A phenylalanine sits in a loop of the target, the bacterial transcription elongation factor GreA, just after an aspartate and a proline. Its aromatic ring was part of the surface offered to an 86-residue minibinder.

Target sequence: MDSDEVSIGKTVTFVELPDGDEEEYTIVGSAEADPFSGKISNDSPIAQALIGKVKGDEVTITTPGGDMLVKIVRVEQA

Starting binder: QQQQQQQLQQLIEEYKEKFGKNKYIRNILNYGPTGLKSEEEVYRVRDRTMARAREKLKDLSEEDREAVYYLINLKFDNRLEKLRQQ

A model of the two together, with the target as the first chain:
């Protein structure tokens, strides 16, 4: 079921612009984080950039691995 | 702390170029255990993360796996050091 805003407890799907694949992340608490299953901590750079955003938003995510321009395509309760 | 942080940034830069399209490596590069509040949590999460890494990275060369293990342990060691200074 779609939700309004990205927050902890949500699964977010986005695409990297202009032609990237869909990526899916579930935002969790730090003790539950697992980078190998797409569970990212709510204090991670990806989660911090996405929290508060809604479907359709274009977001620049700045990470130690590089910058990503993404578009949010779904926000769902995890 | 400052020397370890510089070492971490250098390793991240190296692996960004080498493995930029590997989702697992990218997620490790972006992972920070900064929200863990106790040494018990750090050890538990580190052990789980290492077990998953051994499972998910078995197709990499031994050299590349050892580098990723080192990166993971460095991130958790940095967190432990910070907790001990509080």
């Amino acid at each position: 079921m779609d939700s309004d805003e990205v927050s902890i407890g949500k699964t977010v799907t986005f695409v990297e612009l202009p032609d990237g694949d869909e990526e899916e992340y579930t935002i969790v608490g730090s003790a539950e984080a697992d980078p190998f299953s797409g569970k990212i901590s709510n204090d991670s750079p990806i989660a911090q950039a996405l929290i508060g955003k809604v479907k359709g938003d274009e977001v620049t995510i700045t990470t130690p691995g590089g910058d990503m321009l993404v578009k949010i395509v779904r926000v769902e309760q995890a | 702390q400052q020397q370890q942080q510089q070492q971490l940034q250098q390793l991240i830069e190296e692996y960004k170029e080498k493995f930029g399209k590997n989702k697992y490596i990218r997620n490790i590069l972006n992972y920070g255990p900064t929200g863990l509040k106790s040494e018990e949590e750090v050890y538990r999460v580190r052990d789980r993360t290492m077990a998953r890494a051994r499972e998910k990275l078995k197709d990499l060369s031994e050299e590349d796996r050892e580098a990723v293990y080192y990166l993971i342990n460095l991130k958790f060691d940095n967190r432990l050091e910070k907790l001990r200074q509080q």

All structures and outcomes here were computed, not measured, with each change judged by how the modelled interface responded. Every mutation was made in the binder and compared with the parent sequence, meaning the best design up to that point.

## Trial 1: Lys16 and Arg52

The first trial changed Lys16 to Tyr and Arg52 to Ser, and the predicted call was much stronger binding. The starting design had no reliable placement on the target. Now Tyr16, in helix 1, lay against the target's Pro64 and Gly65, while Ser52, in helix 3, hydrogen-bonded to its Asp34 and touched Phe36. A flat ring and a small hydroxyl plausibly suited these loops better than long, charged chains. Both mutations were kept.

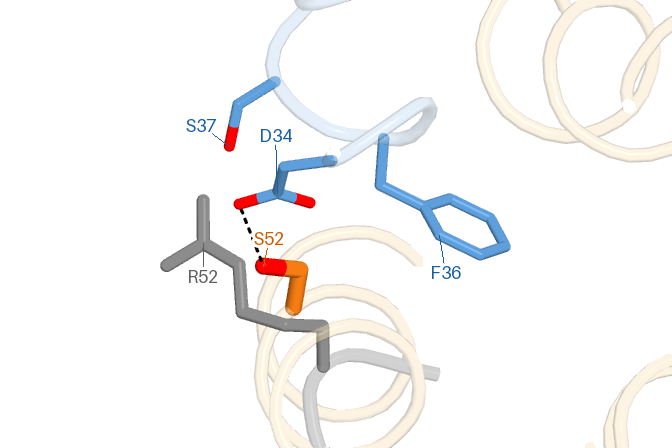
Arg52 to Ser near the target's Asp34 and Phe36, with the old side chain gray, the new one orange and target residues blue. In every panel, a dashed line is a polar contact in that particular model; a bond that most other predictions lack is treated as absent in the text.

## Trial 2: Tyr16 and Asn27

The takeaway for Tyr16 to Ala with Asn27 to Arg was that predicted binding held steady. Ala16 only grazed the target's Pro64 and Gly65. In helix 2, Arg27 gave up asparagine's hydrogen bonds to the target's Tyr25 and Pro35 backbone but made one to its Phe36 backbone. Binder Arg26 also gained a salt bridge to target Glu16. Gains may have offset losses, and the parent sequence stayed.

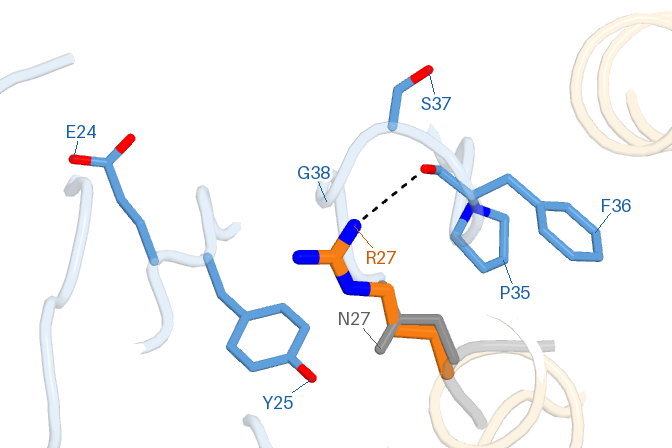
Asn27 to Arg, with the target's Tyr25, Pro35, Phe36 and Gly38.

## Trial 3: Ile28 and Val45

Introducing Ile28 to Met and Val45 to Ala lowered predicted binding. Met28, like isoleucine, rested on the target's Pro35 and Phe36, but Ala45 lost valine's contact with its Ala31. Binder Ser52 also slipped off that phenylalanine, despite new contacts elsewhere. Looser packing along helix 3 may have been the cost.

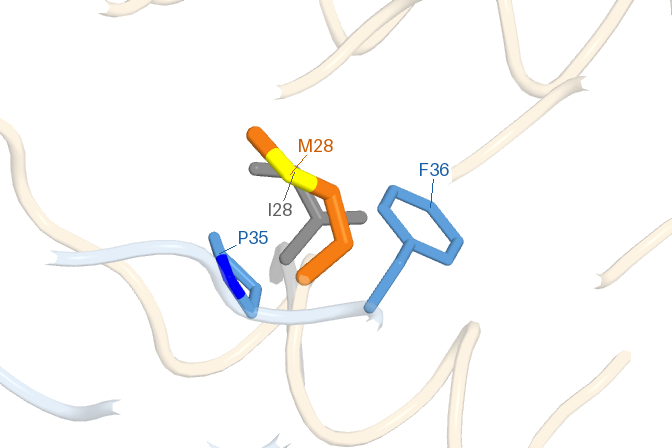
Ile28 to Met beside the target's Pro35 and Phe36.

## Trial 4: Tyr16 and Ile25

For Tyr16 to Phe with Ile25 to Val, the prediction was reduced binding. Phe16 kept the target's Gly65 but lost Pro64, and Val25 lacked even isoleucine's faint touch on its Phe36. Both mutations trimmed a side chain, and either could have loosened the fit.

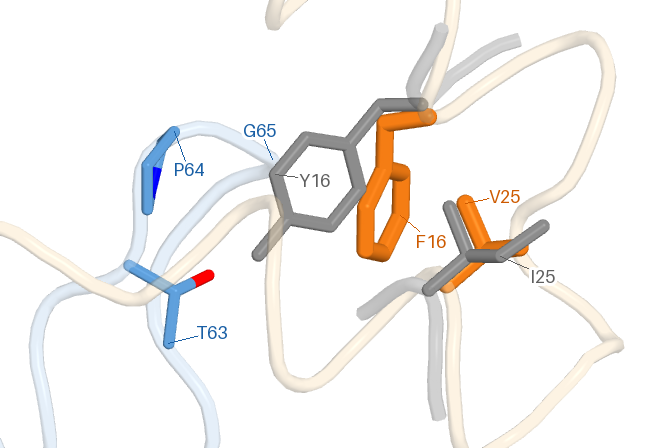
Tyr16 to Phe and Ile25 to Val, with the target's Thr63, Pro64 and Gly65.

## Trial 5: Arg26 and Val68

With Arg26 to His and Val68 to Thr, modelled binding deteriorated sharply, and the binder could no longer be placed reliably. Arg26 had formed a salt bridge with the target's Glu23, which a shorter, mostly neutral histidine would struggle to replace. Val68, in helix 4, had only brushed the target's Phe36, so position 26 was the likelier cause.

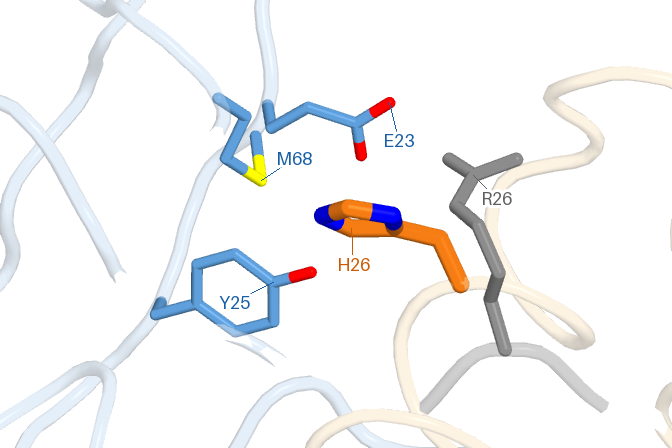
Arg26 to His near the target's Glu23, Tyr25 and Met68.

## Trial 6: Val45 and Ala53

Changing Val45 to Pro and Ala53 to Leu greatly lowered expected binding and left no dependable pose. Val45 had touched the target's Ala31, and Ala53 its Phe36. Proline could have disrupted helix 3, while leucine could have crowded the phenylalanine.

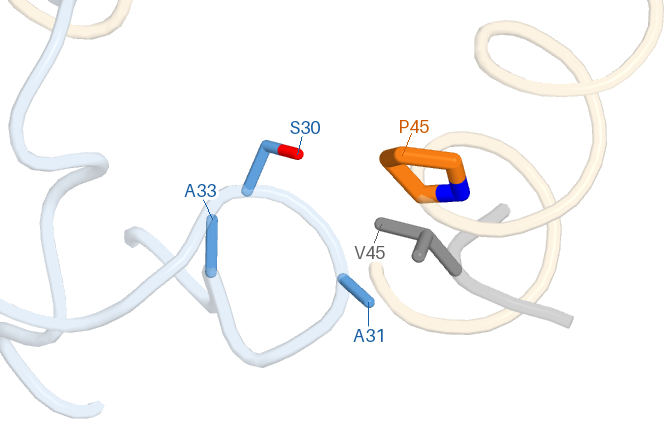
Val45 to Pro near the target's Ser30, Ala31 and Ala33.

## Trial 7: Arg48 and Thr49

Arg48 to Met and Thr49 to Trp together drew a prediction of weaker binding. Arg48 had hydrogen-bonded to the target's backbone at Ala31 and Ala33, which methionine's side chain could not do. Trp49 supplied a bond to that Ala33 backbone, but lay against the target's Asp34 and Pro35 instead of Phe36. The added bulk apparently did not repay the losses.

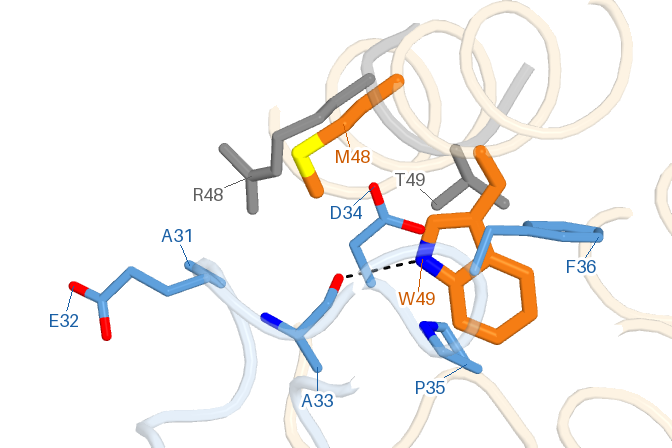
Arg48 to Met and Thr49 to Trp along the target's Ala31 to Phe36 stretch.

## Trial 8: Tyr16 and Asn27

The upshot of Tyr16 to Gln and Asn27 to Leu was a decline in predicted binding. Gln16 lost tyrosine's hold on the target's Pro64 and Gly65. Leu27 still met its Tyr25 and Pro35, but without asparagine's hydrogen bonds. Unlike arginine in trial 2, leucine offered no polar group that might compensate.

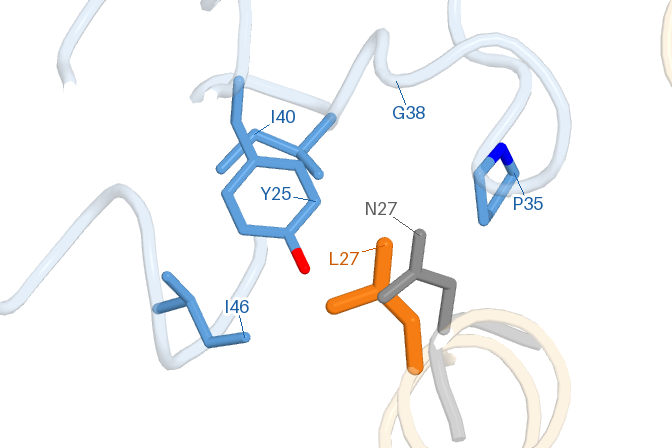
Asn27 to Leu among the target's Tyr25, Pro35 and Gly38.

## Trial 9: Ile28 and Asn30

Introducing Ile28 to Val and Asn30 to Leu raised predicted binding. Val28 retained the contacts with the target's Pro35 and Phe36. Asn30 had sat against the target's Ile46 and Thr63, whereas Leu30 reached Pro45, Ile46 and Pro64, a nonpolar patch that probably suited it better than an amide. Binder Tyr16 and Arg26 gained hydrogen bonds to the target's Thr63 and Tyr25, respectively, though some bonds elsewhere were lost. The pair entered the parent sequence together.

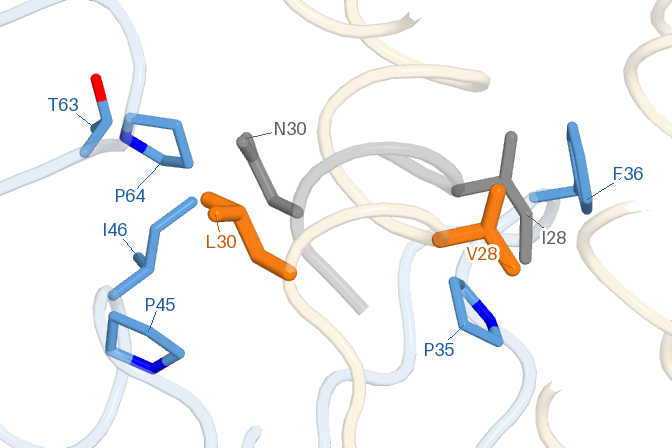
Asn30 to Leu and Ile28 to Val, with the target's Pro35, Phe36, Pro45, Ile46 and Pro64.

## Trial 10: Tyr16 and Arg26

The predicted call on Tyr16 to Phe with Arg26 to His was much weaker binding. Lacking a hydroxyl, Phe16 lost the bond to the target's Thr63 and touched only Gly65. Arg26 had engaged the target's Glu23, Tyr25 and Met68, but histidine merely skimmed the first two. Removing polar anchors from two helices at once probably explained the drop.

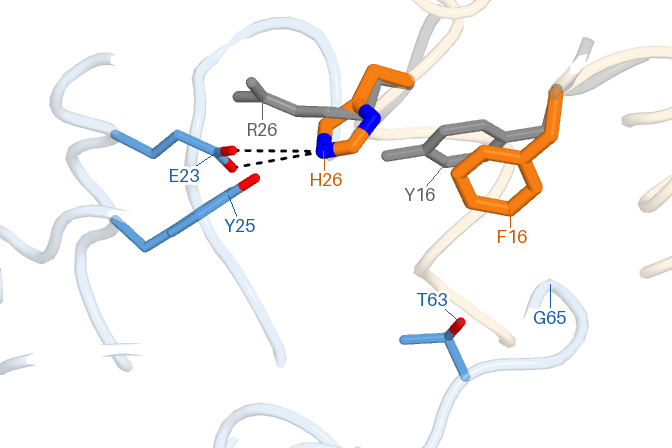
Tyr16 to Phe and Arg26 to His near the target's Glu23, Tyr25, Thr63 and Gly65, with the old binder laid onto the new pose.

## Trial 11: Gly35 and Leu57

With Gly35 to Phe and Leu57 to Val, computed binding fell steeply and no trustworthy pose remained. Gly35, in the loop after helix 2, had lain just within reach of the target's Ser30 and Asp43, perhaps leaving no room for a ring. Shortening Leu57 may also have removed its support for the target's Phe36.

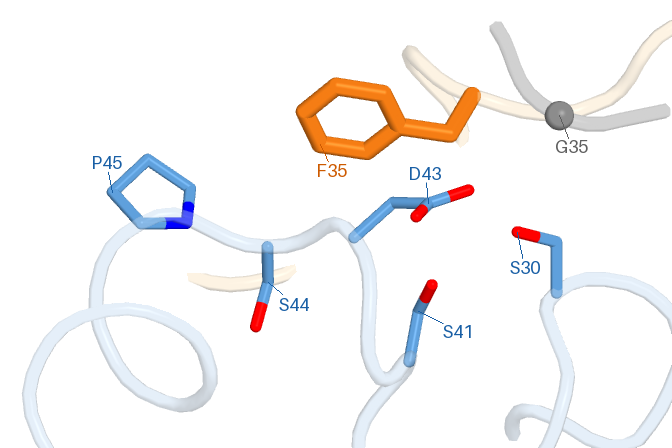
Gly35 to Phe near the target's Ser30, Ser41 and Asp43.

## Trial 12: Thr49

Changing Thr49 to Ile increased expected binding. Threonine had touched the target's Phe36, and isoleucine covered both Pro35 and Phe36. Similarly branched but longer and wholly nonpolar, it seemed a better match for those rings, even though binder Glu41 and Arg48 each lost some packing. Ile49 was carried forward.

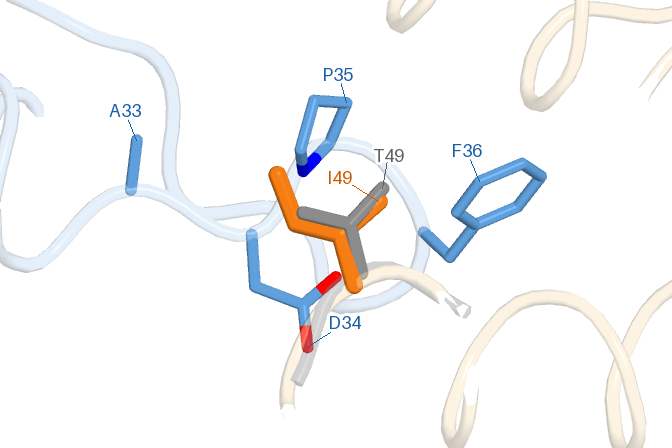
Thr49 to Ile beside the target's Pro35 and Phe36.

## Trial 13: Tyr24 and Tyr31

For Tyr24 to Glu with Tyr31 to Leu, the model pointed to reduced binding. Glu24 still touched the target's Phe36, though a carboxylate is a less natural partner for a ring. Tyr31, in the binder's loop, had hydrogen-bonded to the target's Ser30 backbone and rested on Ala33, Pro35 and Ser41. Leucine kept only glancing contact with Ala33 and Pro35, a plausible source of the loss.

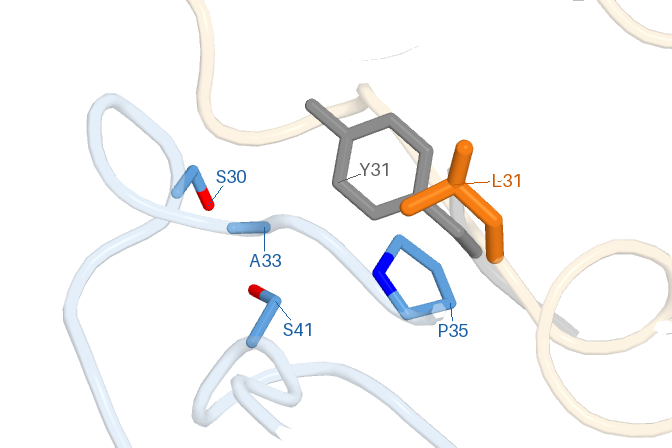
Tyr31 to Leu with the target's Ser30, Ala33, Pro35 and Ser41.

## Trial 14: Tyr16 and Ser52

The takeaway for Tyr16 to Ala and Ser52 to Glu was far poorer predicted binding, with no reliable placement. Alanine removed the ring that had spanned the target's Thr63, Pro64 and Gly65. Glutamate put a negative charge where serine had bonded to the target's Asp34, inviting repulsion. Ala16 had been tolerated in trial 2, which cast suspicion on Glu52, although the surrounding sequence differed.

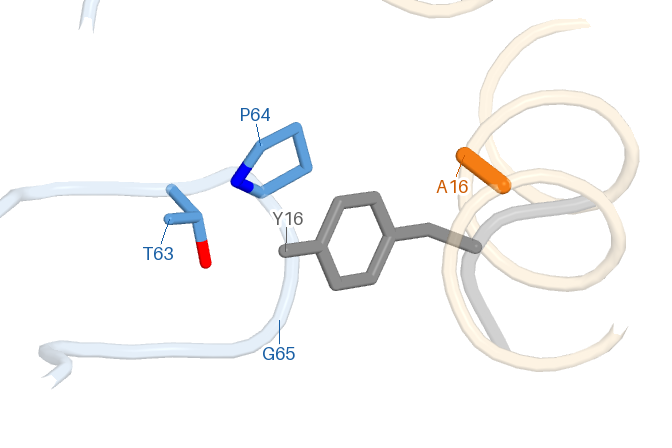
Tyr16 to Ala near the target's Thr63, Pro64 and Gly65, with the variant laid onto the earlier design's pose.

## Trial 15: Arg26

Introducing Arg26 to Lys greatly lowered predicted binding. Lysine preserved the salt bridge to the target's Glu23 but lost the hydrogen bond to Tyr25 and the contact with Met68. Binder Leu30 and Tyr31 shed contacts too. Positive charge was evidently not enough, and arginine's broad, flat guanidinium group probably helped seat this whole region.

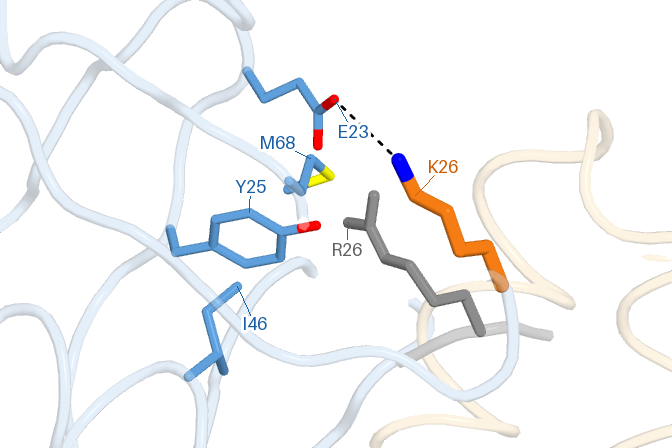
Arg26 to Lys with the target's Glu23, Tyr25 and Met68.

## Trial 16: Thr34

The predicted call for Thr34 to Ser was essentially no change in binding. Both side chains only brushed the target's Asp43 from the binder's loop, so the missing methyl group seemed to matter little. The parent sequence kept threonine.

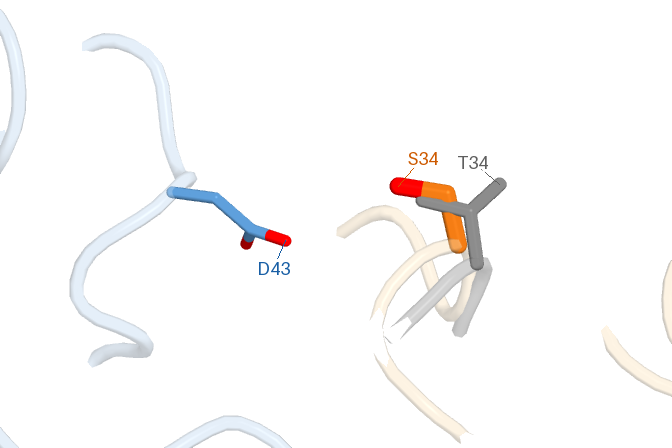
Thr34 to Ser near the target's Asp43.

## Trial 17: Tyr31 and Arg44

With Tyr31 to Phe and Arg44 to Asn, modelled binding worsened. Phe31 kept the ring's contacts with the target's Ala33, Pro35 and Ser41, but lost the hydrogen bond to its Ser30 backbone. Asn44 gave up only a marginal contact with the target's Ala31. This suggested, without isolating it, a role for the tyrosine hydroxyl.

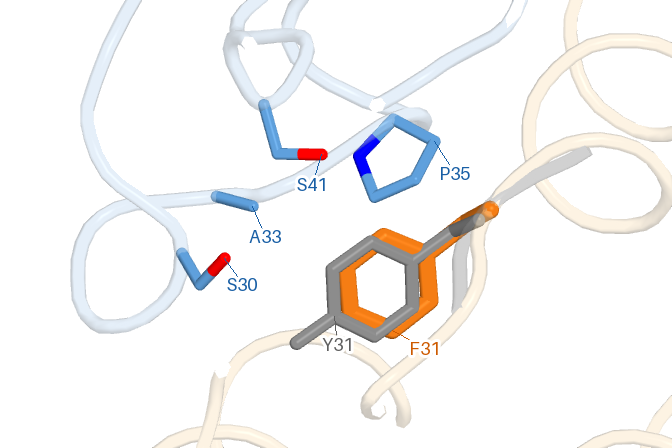
Tyr31 to Phe with the target's Ser30, Ala33, Pro35 and Ser41.

## Trial 18: Pro33

Changing Pro33 to Leu sharply lowered expected binding. Proline had made no lasting contact, while leucine grazed the target's Ser30 and Asp43, and the binder's loop even gained backbone hydrogen bonds. The contacts did not explain the result, though proline's rigidity may have maintained a useful loop shape.

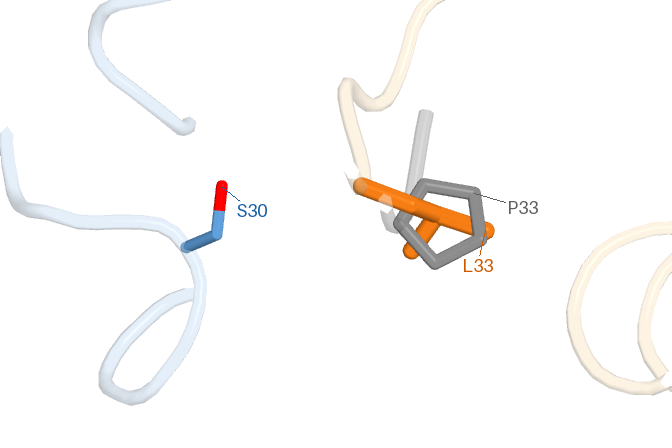
Pro33 to Leu near the target's Ser30.

## Trial 19: Tyr31

For Tyr31 to Leu on its own, the prediction was reduced binding. Leucine rested on the target's Pro35 but lost Ala33, Ser41 and the hydrogen bond to the Ser30 backbone. This mutation was therefore harmful in the model even without the glutamate of trial 13, probably because leucine lacked both ring and hydroxyl.

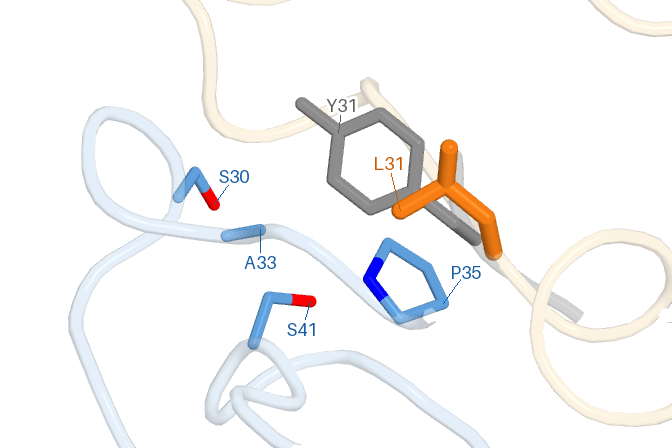
Tyr31 to Leu on its own, with the target's Ser30, Ala33, Pro35 and Ser41.

## What the target wanted

The best design came from trial 12 and combined Lys16 to Tyr, Ile28 to Val, Asn30 to Leu, Thr49 to Ile and Arg52 to Ser. It had a confidently modelled interface and far better predicted binding than the start.

Final binder: QQQQQQQLQQLIEEYYEKFGKNKYIRNVLLYGPTGLKSEEEVYRVRDRIMASAREKLKDLSEEDREAVYYLINLKFDNRLEKLRQQ

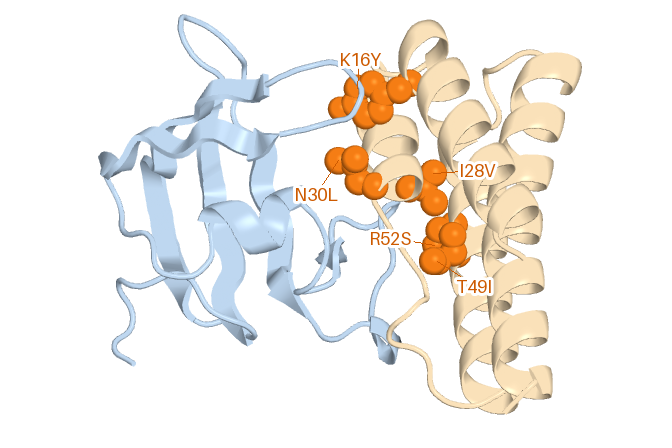
The final complex, with the target pale blue, the binder pale orange and side chains that differ from the start as orange spheres.

The predictions favored a largely nonpolar cradle for the target's Phe36, formed by binder Tyr24, Val28, Ile49, Ala53, Leu57 and Ile72, with Ser52 and Lys56 alongside. Isoleucine at 49 was the one gain traced to a single mutation. Binder Leu30 covered a second nonpolar patch at the target's Pro45, Ile46 and Pro64.

Around this packing, the model preferred specific polar partners. Binder Arg26 had the clearest support, engaging the target's Glu23, Tyr25 and Met68, followed by Tyr31, which reached the target's Ser30 backbone. Paired mutations gave less direct support for tyrosine at 16 against the target's Thr63 to Gly65 loop, a hydrogen-bonding side chain at 27, arginine at 48 for the target's backbone, and a small hydroxyl at 52 for its Asp34.

The binder changes to avoid, by these predictions, were lysine at 26, leucine at 31 and leucine in place of Pro33. More tentatively, they also disfavored histidine at 26, bulk at 35 or 53, tryptophan at 49, proline at 45 and a negative charge at 52.